The nanobody covered a face of the anti-sigma B factor antagonist from Alteromonadales made up of a helix, a neighboring strand and the loops around them. Nonpolar side chains on this surface lay beside acidic and other polar ones. All structures and binding effects described here were computed, and only experiments could confirm them.

Target sequence: MNTESEKHTVLTPENLTIYEALEIQVLFATALTQHQKIEVNLSQVTEIDCAGLQLMVALKRDALKQKKSMIYTAHSREVIALLALFNMTQFFGDPVVL

Starting nanobody: QVQLVESGGGLVQAGGSLRLSCAVSGRTYSIVAMGWFRQAPGKEREFVATINWGGGSTLYADSVKGRFTISRDTAKNMVFLQMNSLKIEDTALYYCAVSLIAIGGDRFTEQYAAYWGQGTQVTVSS

Predicted complex (target, then binder):
């Protein structure tokens, strides 16, 4: 039973690469169907590539379309570096703390 | 991709012990957590135990706490479930499962499993 958790969940991926992309996409979609507020904690992300970045864009877009709250938090060095490379540090509207 | 093969199931008397194994192959560096689930005939699949792959922290269903122990061997890419003091109600098909994300505060539920094994039968007799 997860009544208050049904409103809010925290997801903590470790790899956001082409090798996990399809499975992670399904898990993100599942979280959106079950929760009103989704936090994705990025503190444990050690590997990320452009496929992972596309997953991040897709989740934010899908949450908006479903009128649900979704934030990215605690960005790891690897995530920060990729966002900076693509000039996307501000793209998601979530604070990035160095 | 990740492949899971369970073994160690069988017939055991109530009060006895059994150890299940789950061999993991493929892209094992993607694994965040592993767990055991079970399904008795006519019932929904239920959570049994989970272990975080990196840190080794564990969580158990209330019905098995104190009797079952989940463990892992990261060098051999194996997960185990030591089942002691078995009861007739522990009779079920036991599945190993993998998650690619950690779910903070919540138990590992079957909707968040990315990969499943085929299951190994455990039958507890009186």
């Amino acid at each position: 039973m997860n009544t208050e958790s049904e409103k809010h969940t925290v997801l903590t991926p470790e790899n956001l690469t082409i090798y996990e992309a399809l499975e992670i996409q399904v898990l993100f979609a599942t979280a959106l169907t079950q929760h009103q507020k989704i936090e994705v904690n990025l503190s444990q992300v050690t590997e990320i590539d452009c496929a992972g970045l596309q997953l991040m864009v897709a989740l934010k877009r899908d949450a908006l379309k479903q009128k649900k709250s979704m934030i990215y938090t605690a960005h790891s060095r690897e995530v920060i570096a990729l966002l900076a490379l693509f000039n996307m540090t501000q793209f998601f509207g979530d604070p990035v703390v160095l | 991709q990740v492949q899971l093969v369970e073994s160690g199931g069988g017939l055991v008397q109530a009060g006895g012990s059994l150890r299940l194994s789950c061999a993991v192959s493929g892209r094992t560096y993607s694994i965040v957590a592993m767990g055991w689930f079970r399904q008795a005939p006519g019932k929904e699949r239920e959570f049994v135990a989970t272990i975080n792959w990196g840190g080794g922290s564990t969580l158990y269903a209330d019905s098995v706490k104190g009797r079952f122990t989940i463990s892992r061997d990261t060098a051999k890419n194996m997960v185990f479930l030591q089942m002691n003091s078995l009861k007739i109600e522990d009779t079920a098909l036991y599945y190993c499962a993998v998650s690619l994300i950690a779910i903070g505060g919540d138990r590992f539920t079957e909707q968040y499993a990315a990969y499943w094994g085929q299951g190994t039968q455990v039958t507890v007799s009186s």

Numbering is sequential along each chain and follows no antibody scheme. At the start, CDR1 lay against target E14, N15, Y19 and E20, while CDR3 spanned the strand and the helix. Each trial mutated the best nanobody so far, called the parent, and was compared with it.

The first trial made I101→Y in CDR3, where the isoleucine nestled among target L11, T12, P13, I24 and L27. The variant was a poorer predicted binder. It could not be placed reliably, but a large ring with a polar tip probably fitted badly in this mostly nonpolar space between strand and helix.

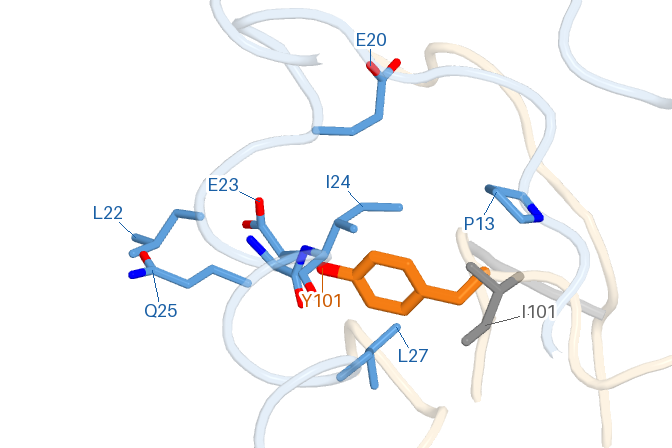
I101→Y laid onto the parent's pose near target P13, I24 and L27, with the old side chain gray, the new one orange and target residues blue. Only one of the repeated predictions is pictured each time, with dashes for its possible hydrogen bonds; some don't hold up in repeat predictions, and the text doesn't count them.

Trial 2 combined R27→N in CDR1 with D106→H in CDR3. The arginine rested against target Y19, and the aspartate had no lasting contact. The pair ranked lower and gave no dependable pose. Shortening the arginine may have cost the Y19 contact, though the two effects could not be separated.

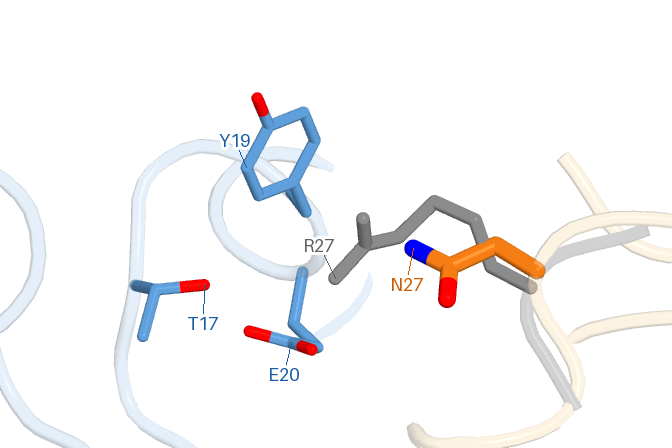
R27→N laid onto the parent's pose near target T17, Y19 and E20.

Trial 3 paired L100→I and G104→T in CDR3. The leucine lay against target E20 and E23, and the glycine's backbone hydrogen-bonded to that of target V10. Predicted binding was about the same, so neither mutation was kept. I100 additionally reached target I24 and T104 bonded to T9, while binder Y112 lost target A31. Gains and losses may have cancelled.

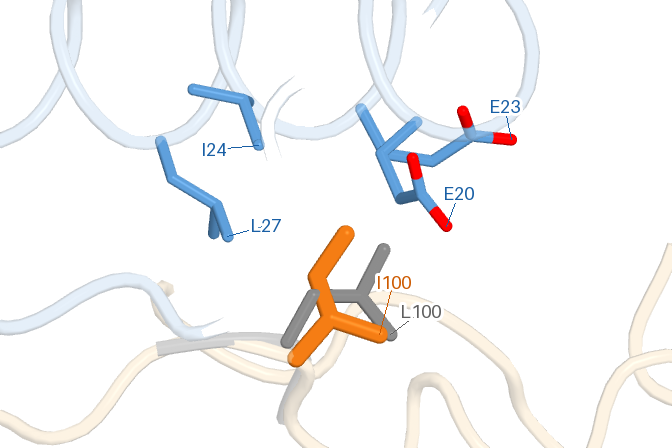
L100→I beside target E20, E23, I24 and L27.

Trial 4 changed the arginine lying against target Y19 on its own, as R27→T. This was predicted to impair binding. The pose was uncertain, but threonine, like asparagine, may have been too short to cover the ring, and it offered no positive charge near target E20.

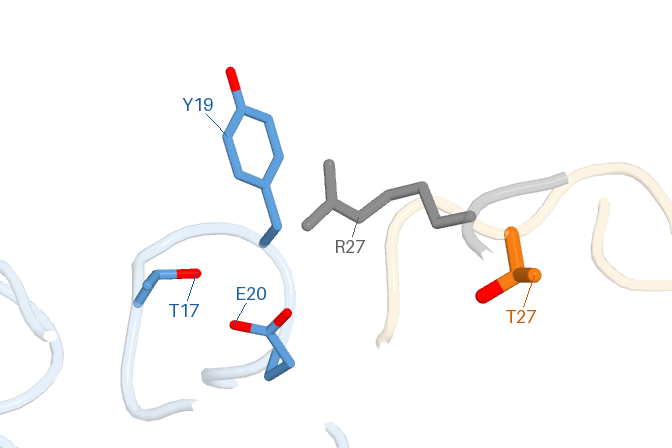
R27→T near target T17, Y19 and E20.

Trial 5 made S30→Y in CDR1, replacing a serine that sat against target E20 and hydrogen-bonded to it. The mutation was computed to be unfavorable, and no reliable pose emerged. Tyrosine's hydroxyl lies much farther from the backbone, so it probably could not reproduce that close bond.

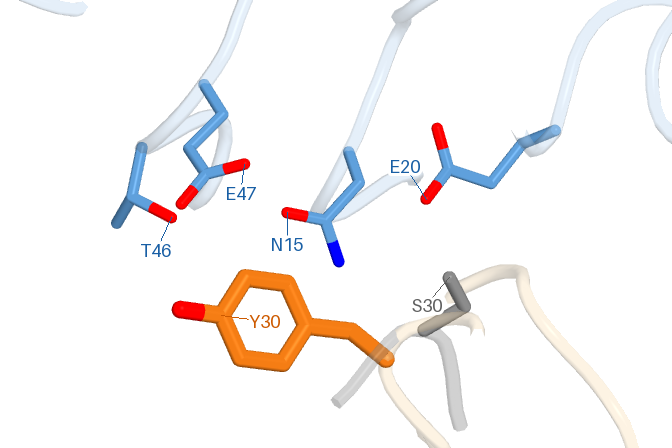
S30→Y laid onto the parent's pose near target N15, E20, T46 and E47.

Trial 6 tested G104→S at the glycine paired with the backbone of target V10. Predicted binding was stronger, and this became the parent. Serine preserved the pairing and added hydrogen bonds to target T9 and the V10 backbone. A small hydroxyl group seemed to suit the strand's edge. Threonine had brought no net gain, but it was bulkier and had come with a second mutation.

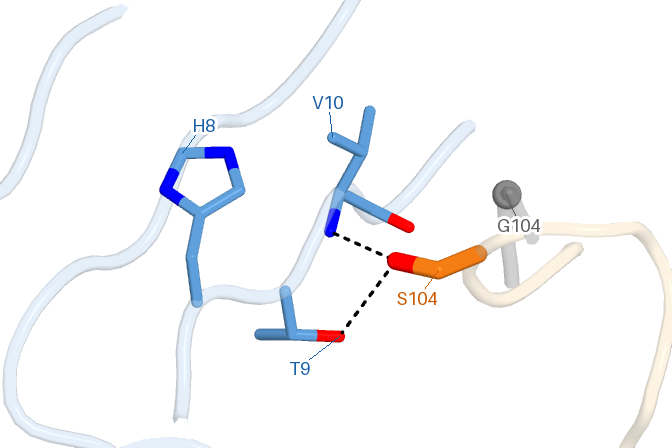
G104→S beside target H8, T9 and V10.

Trial 7 introduced T109→I at a CDR3 position without a persistent target contact. The ranking was essentially unchanged, and the parent stayed. Isoleucine reached target Q34, but the pose shifted, with CDR1 trading contacts at target E14, N15 and E20 for others at L11 and P13. The exchange was apparently even.

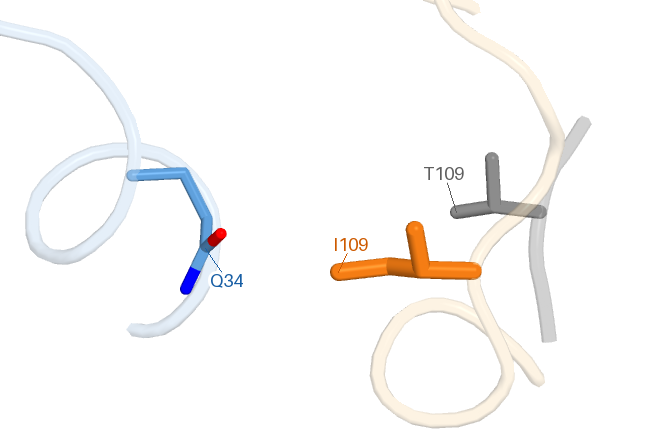
T109→I beside target Q34.

In trial 8, V32→K replaced a CDR1 valine that leaned on target E14. The variant ranked far lower and could not be positioned with confidence. Although lysine might have complemented the glutamate, a long, charged side chain probably could not be accommodated so near the target's loop.

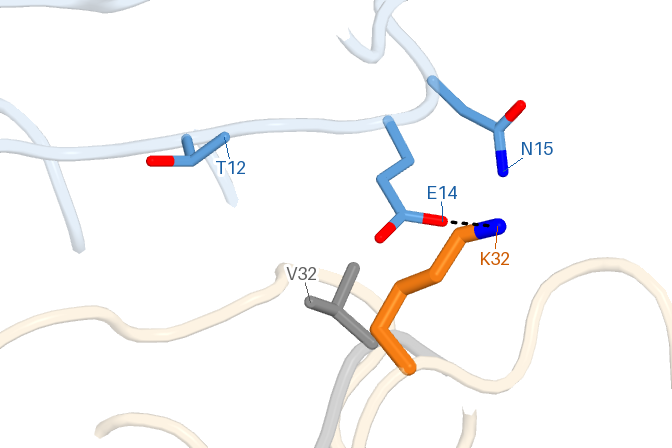
V32→K near target T12, E14 and N15.

Trial 9 made Y29→R in CDR1, where the tyrosine's contact was a backbone hydrogen bond to target N15. The mutation was predicted to improve binding and was carried forward. Arginine kept that bond and formed a salt bridge with target E47, while binder R27 gained salt bridges to E20 and E47. Positive charge plausibly suited this acidic patch.

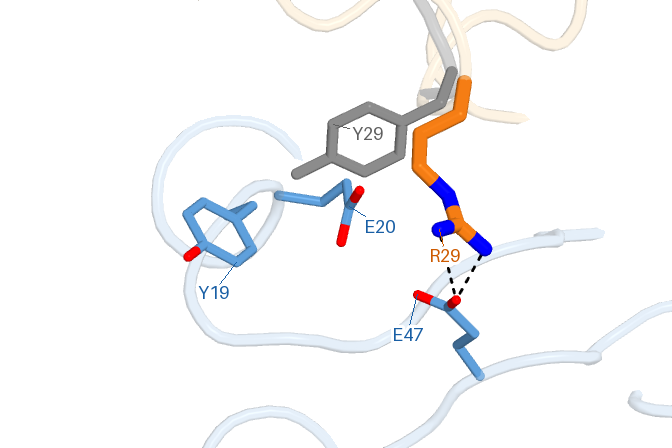
Y29→R near target Y19, E20 and E47.

Trial 10 moved to CDR2 with N52→Y, at an asparagine that made no regular contact with the target. The variant ranked higher and became the parent. The tyrosine made no regular contact in this model either, but the pose shifted. Binder V32, L100 and I101 gained target P13, I24 and V10, respectively, while the E47 salt bridges and the backbone bond to N15 disappeared. Any benefit was probably indirect, and the contacts did not clearly explain it.

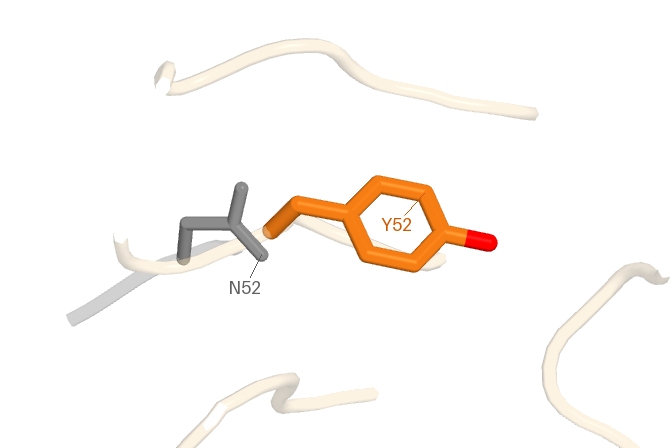
N52→Y, with no target residue close enough to be drawn.

Trial 11 joined A33→I in CDR1 with Y115→H in CDR3. The alanine had no steady partner on the target, and the tyrosine by then only grazed target E23. The result was a better predicted binder, and both mutations were kept. H115 hydrogen-bonded to E23, while I33 stayed out of contact. Elsewhere, binder I103 moved from target V10 to H8. The new bond or a subtle reshaping of the loops could have helped, but neither mutation was tested alone.

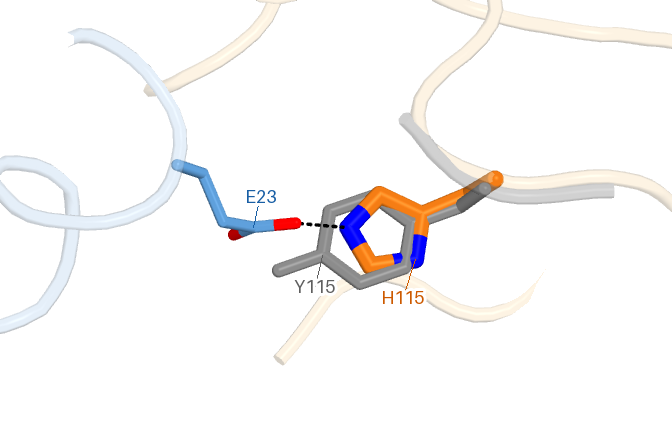
Y115→H beside target E23.

Trial 12 made Q111→E in CDR3, where the glutamine lay against target T30 and hydrogen-bonded to Q34. Predicted binding hardly moved, and the parent was retained. Glutamate kept both interactions, suggesting that shape and the ability to accept a hydrogen bond mattered more here than charge.

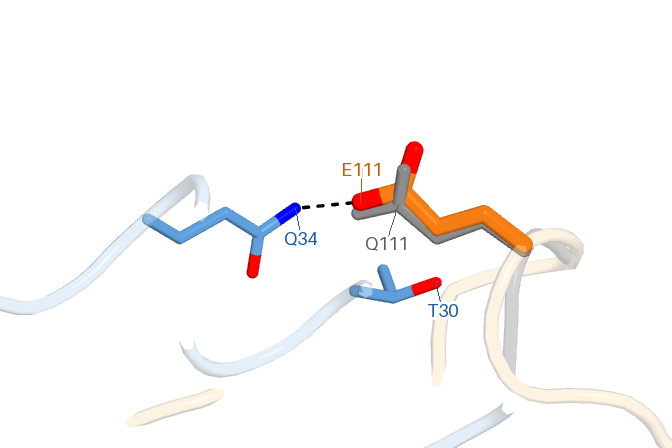
Q111→E beside target T30 and Q34.

Next door, trial 13 tested Y112→T. The tyrosine covered target T30 and A31 on the helix and hydrogen-bonded to Q34. Predicted binding was weaker. Threonine only brushed target L27 and T30, and binder Q111 lost its contact with T30. The short side chain probably left too much of the helix uncovered.

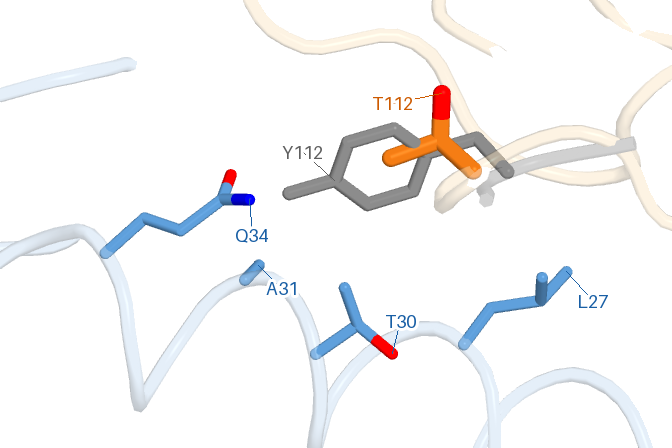
Y112→T near target L27, T30, A31 and Q34.

Trial 14 restored the starting residue with R29→Y. In the current parent's model, the arginine formed salt bridges with target E14 and E47, hydrogen bonds to N15 and T46, and backbone bonds with E14 and N15. The reversal was computed to be unfavorable. Tyrosine merely skimmed target P13, E14 and N15, consistent with this site favoring a flexible, positively charged hydrogen-bond donor.

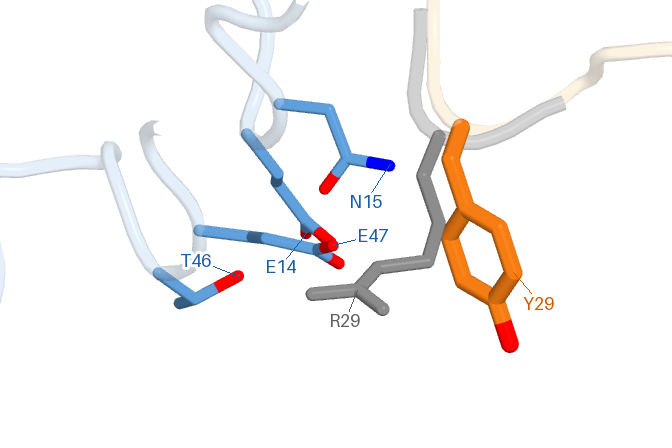
R29→Y near target E14, N15, T46 and E47.

Trial 15 made I103→P in CDR3, where the isoleucine fitted against target H8, A31 and H35. This variant was a much poorer predicted binder. Proline made only glancing contact with the target strand. Despite some new contacts elsewhere, binder R29, D106 and Y112 lost hydrogen bonds to target E14, H35 and Q34, respectively. Proline's rigid ring and missing backbone NH likely distorted the segment running along the strand.

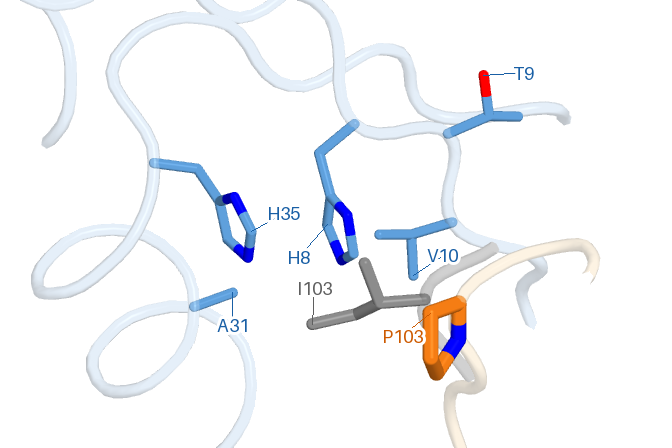
I103→P near target H8, T9, V10, A31 and H35.

Trial 16 tried R29→F at the arginine linking target E14, N15, T46 and E47. It ranked lower than the parent. Phenylalanine made just a faint contact with target E20, and binder S30 no longer nestled against that glutamate. As with tyrosine, an uncharged ring apparently could not replace the polar network.

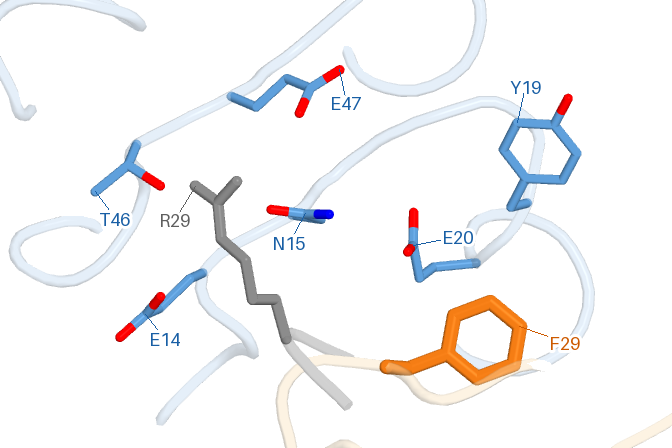
R29→F near target E14, N15, E20 and E47.

Trial 17 made Y112→F, removing the hydroxyl from the tyrosine that covered target T30 and A31 and bonded to Q34. The mutation was computed to be roughly neutral and was not kept. Phenylalanine lay against all three residues without the hydrogen bond. Taken with the threonine result, this suggested that the ring mattered more than the hydroxyl.

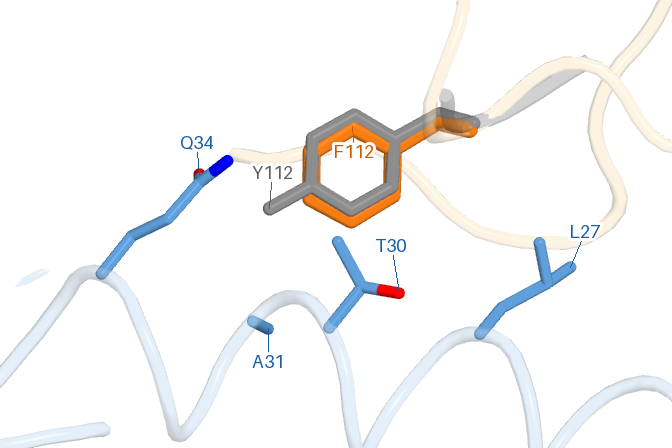
Y112→F beside target L27, T30, A31 and Q34.

Trial 18 combined R27→S with T109→I. The arginine rested on target Y19 and formed a salt bridge with E20, whereas the threonine had no lasting contact. Together they were predicted to impair binding. S27 lost hold of the target, I109 scarcely reached target Q34, and CDR3 lost contacts with target T30, A31 and H35. The arginine's removal was the likelier cause, since T109→I alone had been neutral in an earlier parent and R27→T alone unfavorable.

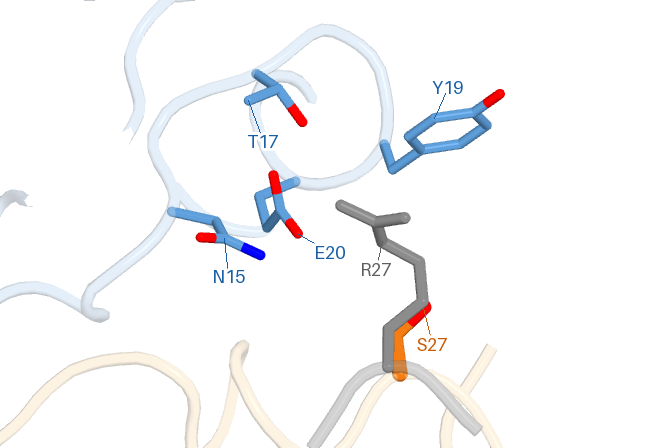
R27→S near target N15, T17, Y19 and E20.

The best design overall came from trial 11 and carried Y29→R, A33→I, N52→Y, G104→S and Y115→H. It ranked far higher than the starting nanobody. In its confidently predicted interface, Y52 did touch target L11, and the backbones of A102 and S104 paired with target L11 and T9.

Final nanobody: QVQLVESGGGLVQAGGSLRLSCAVSGRTRSIVIMGWFRQAPGKEREFVATIYWGGGSTLYADSVKGRFTISRDTAKNMVFLQMNSLKIEDTALYYCAVSLIAISGDRFTEQYAAHWGQGTQVTVSS

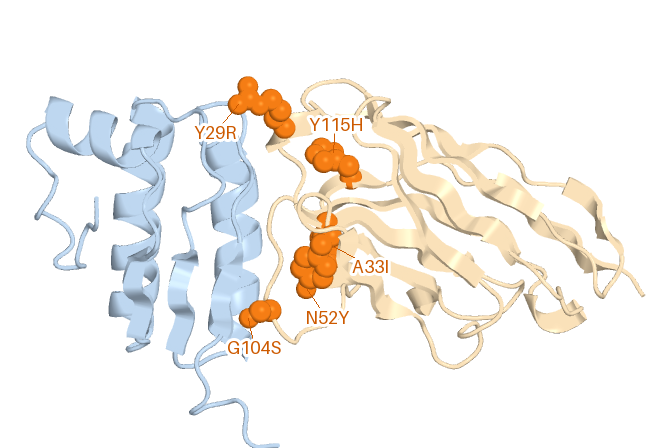
The final complex, with the target pale blue, the binder pale orange and side chains that differ from the start as orange spheres.

For this target, the predictions favored long, positively charged side chains at binder positions 27 and 29, facing Y19 and the acidic E14, E20 and E47. They favored small hydroxyl groups at 30 and 104, against target E20 and the strand's edge, and compact aliphatic residues at 32, 101 and 103. Along the target helix, position 112 was best served by an aromatic ring, and 111 accepted glutamine or glutamate. Y52 and the I33/H115 pair were also favored, for less certain reasons. The changes to avoid were short residues at 27 or 112, aromatics at 29, 30 or 101, and above all lysine at 32 or proline at 103.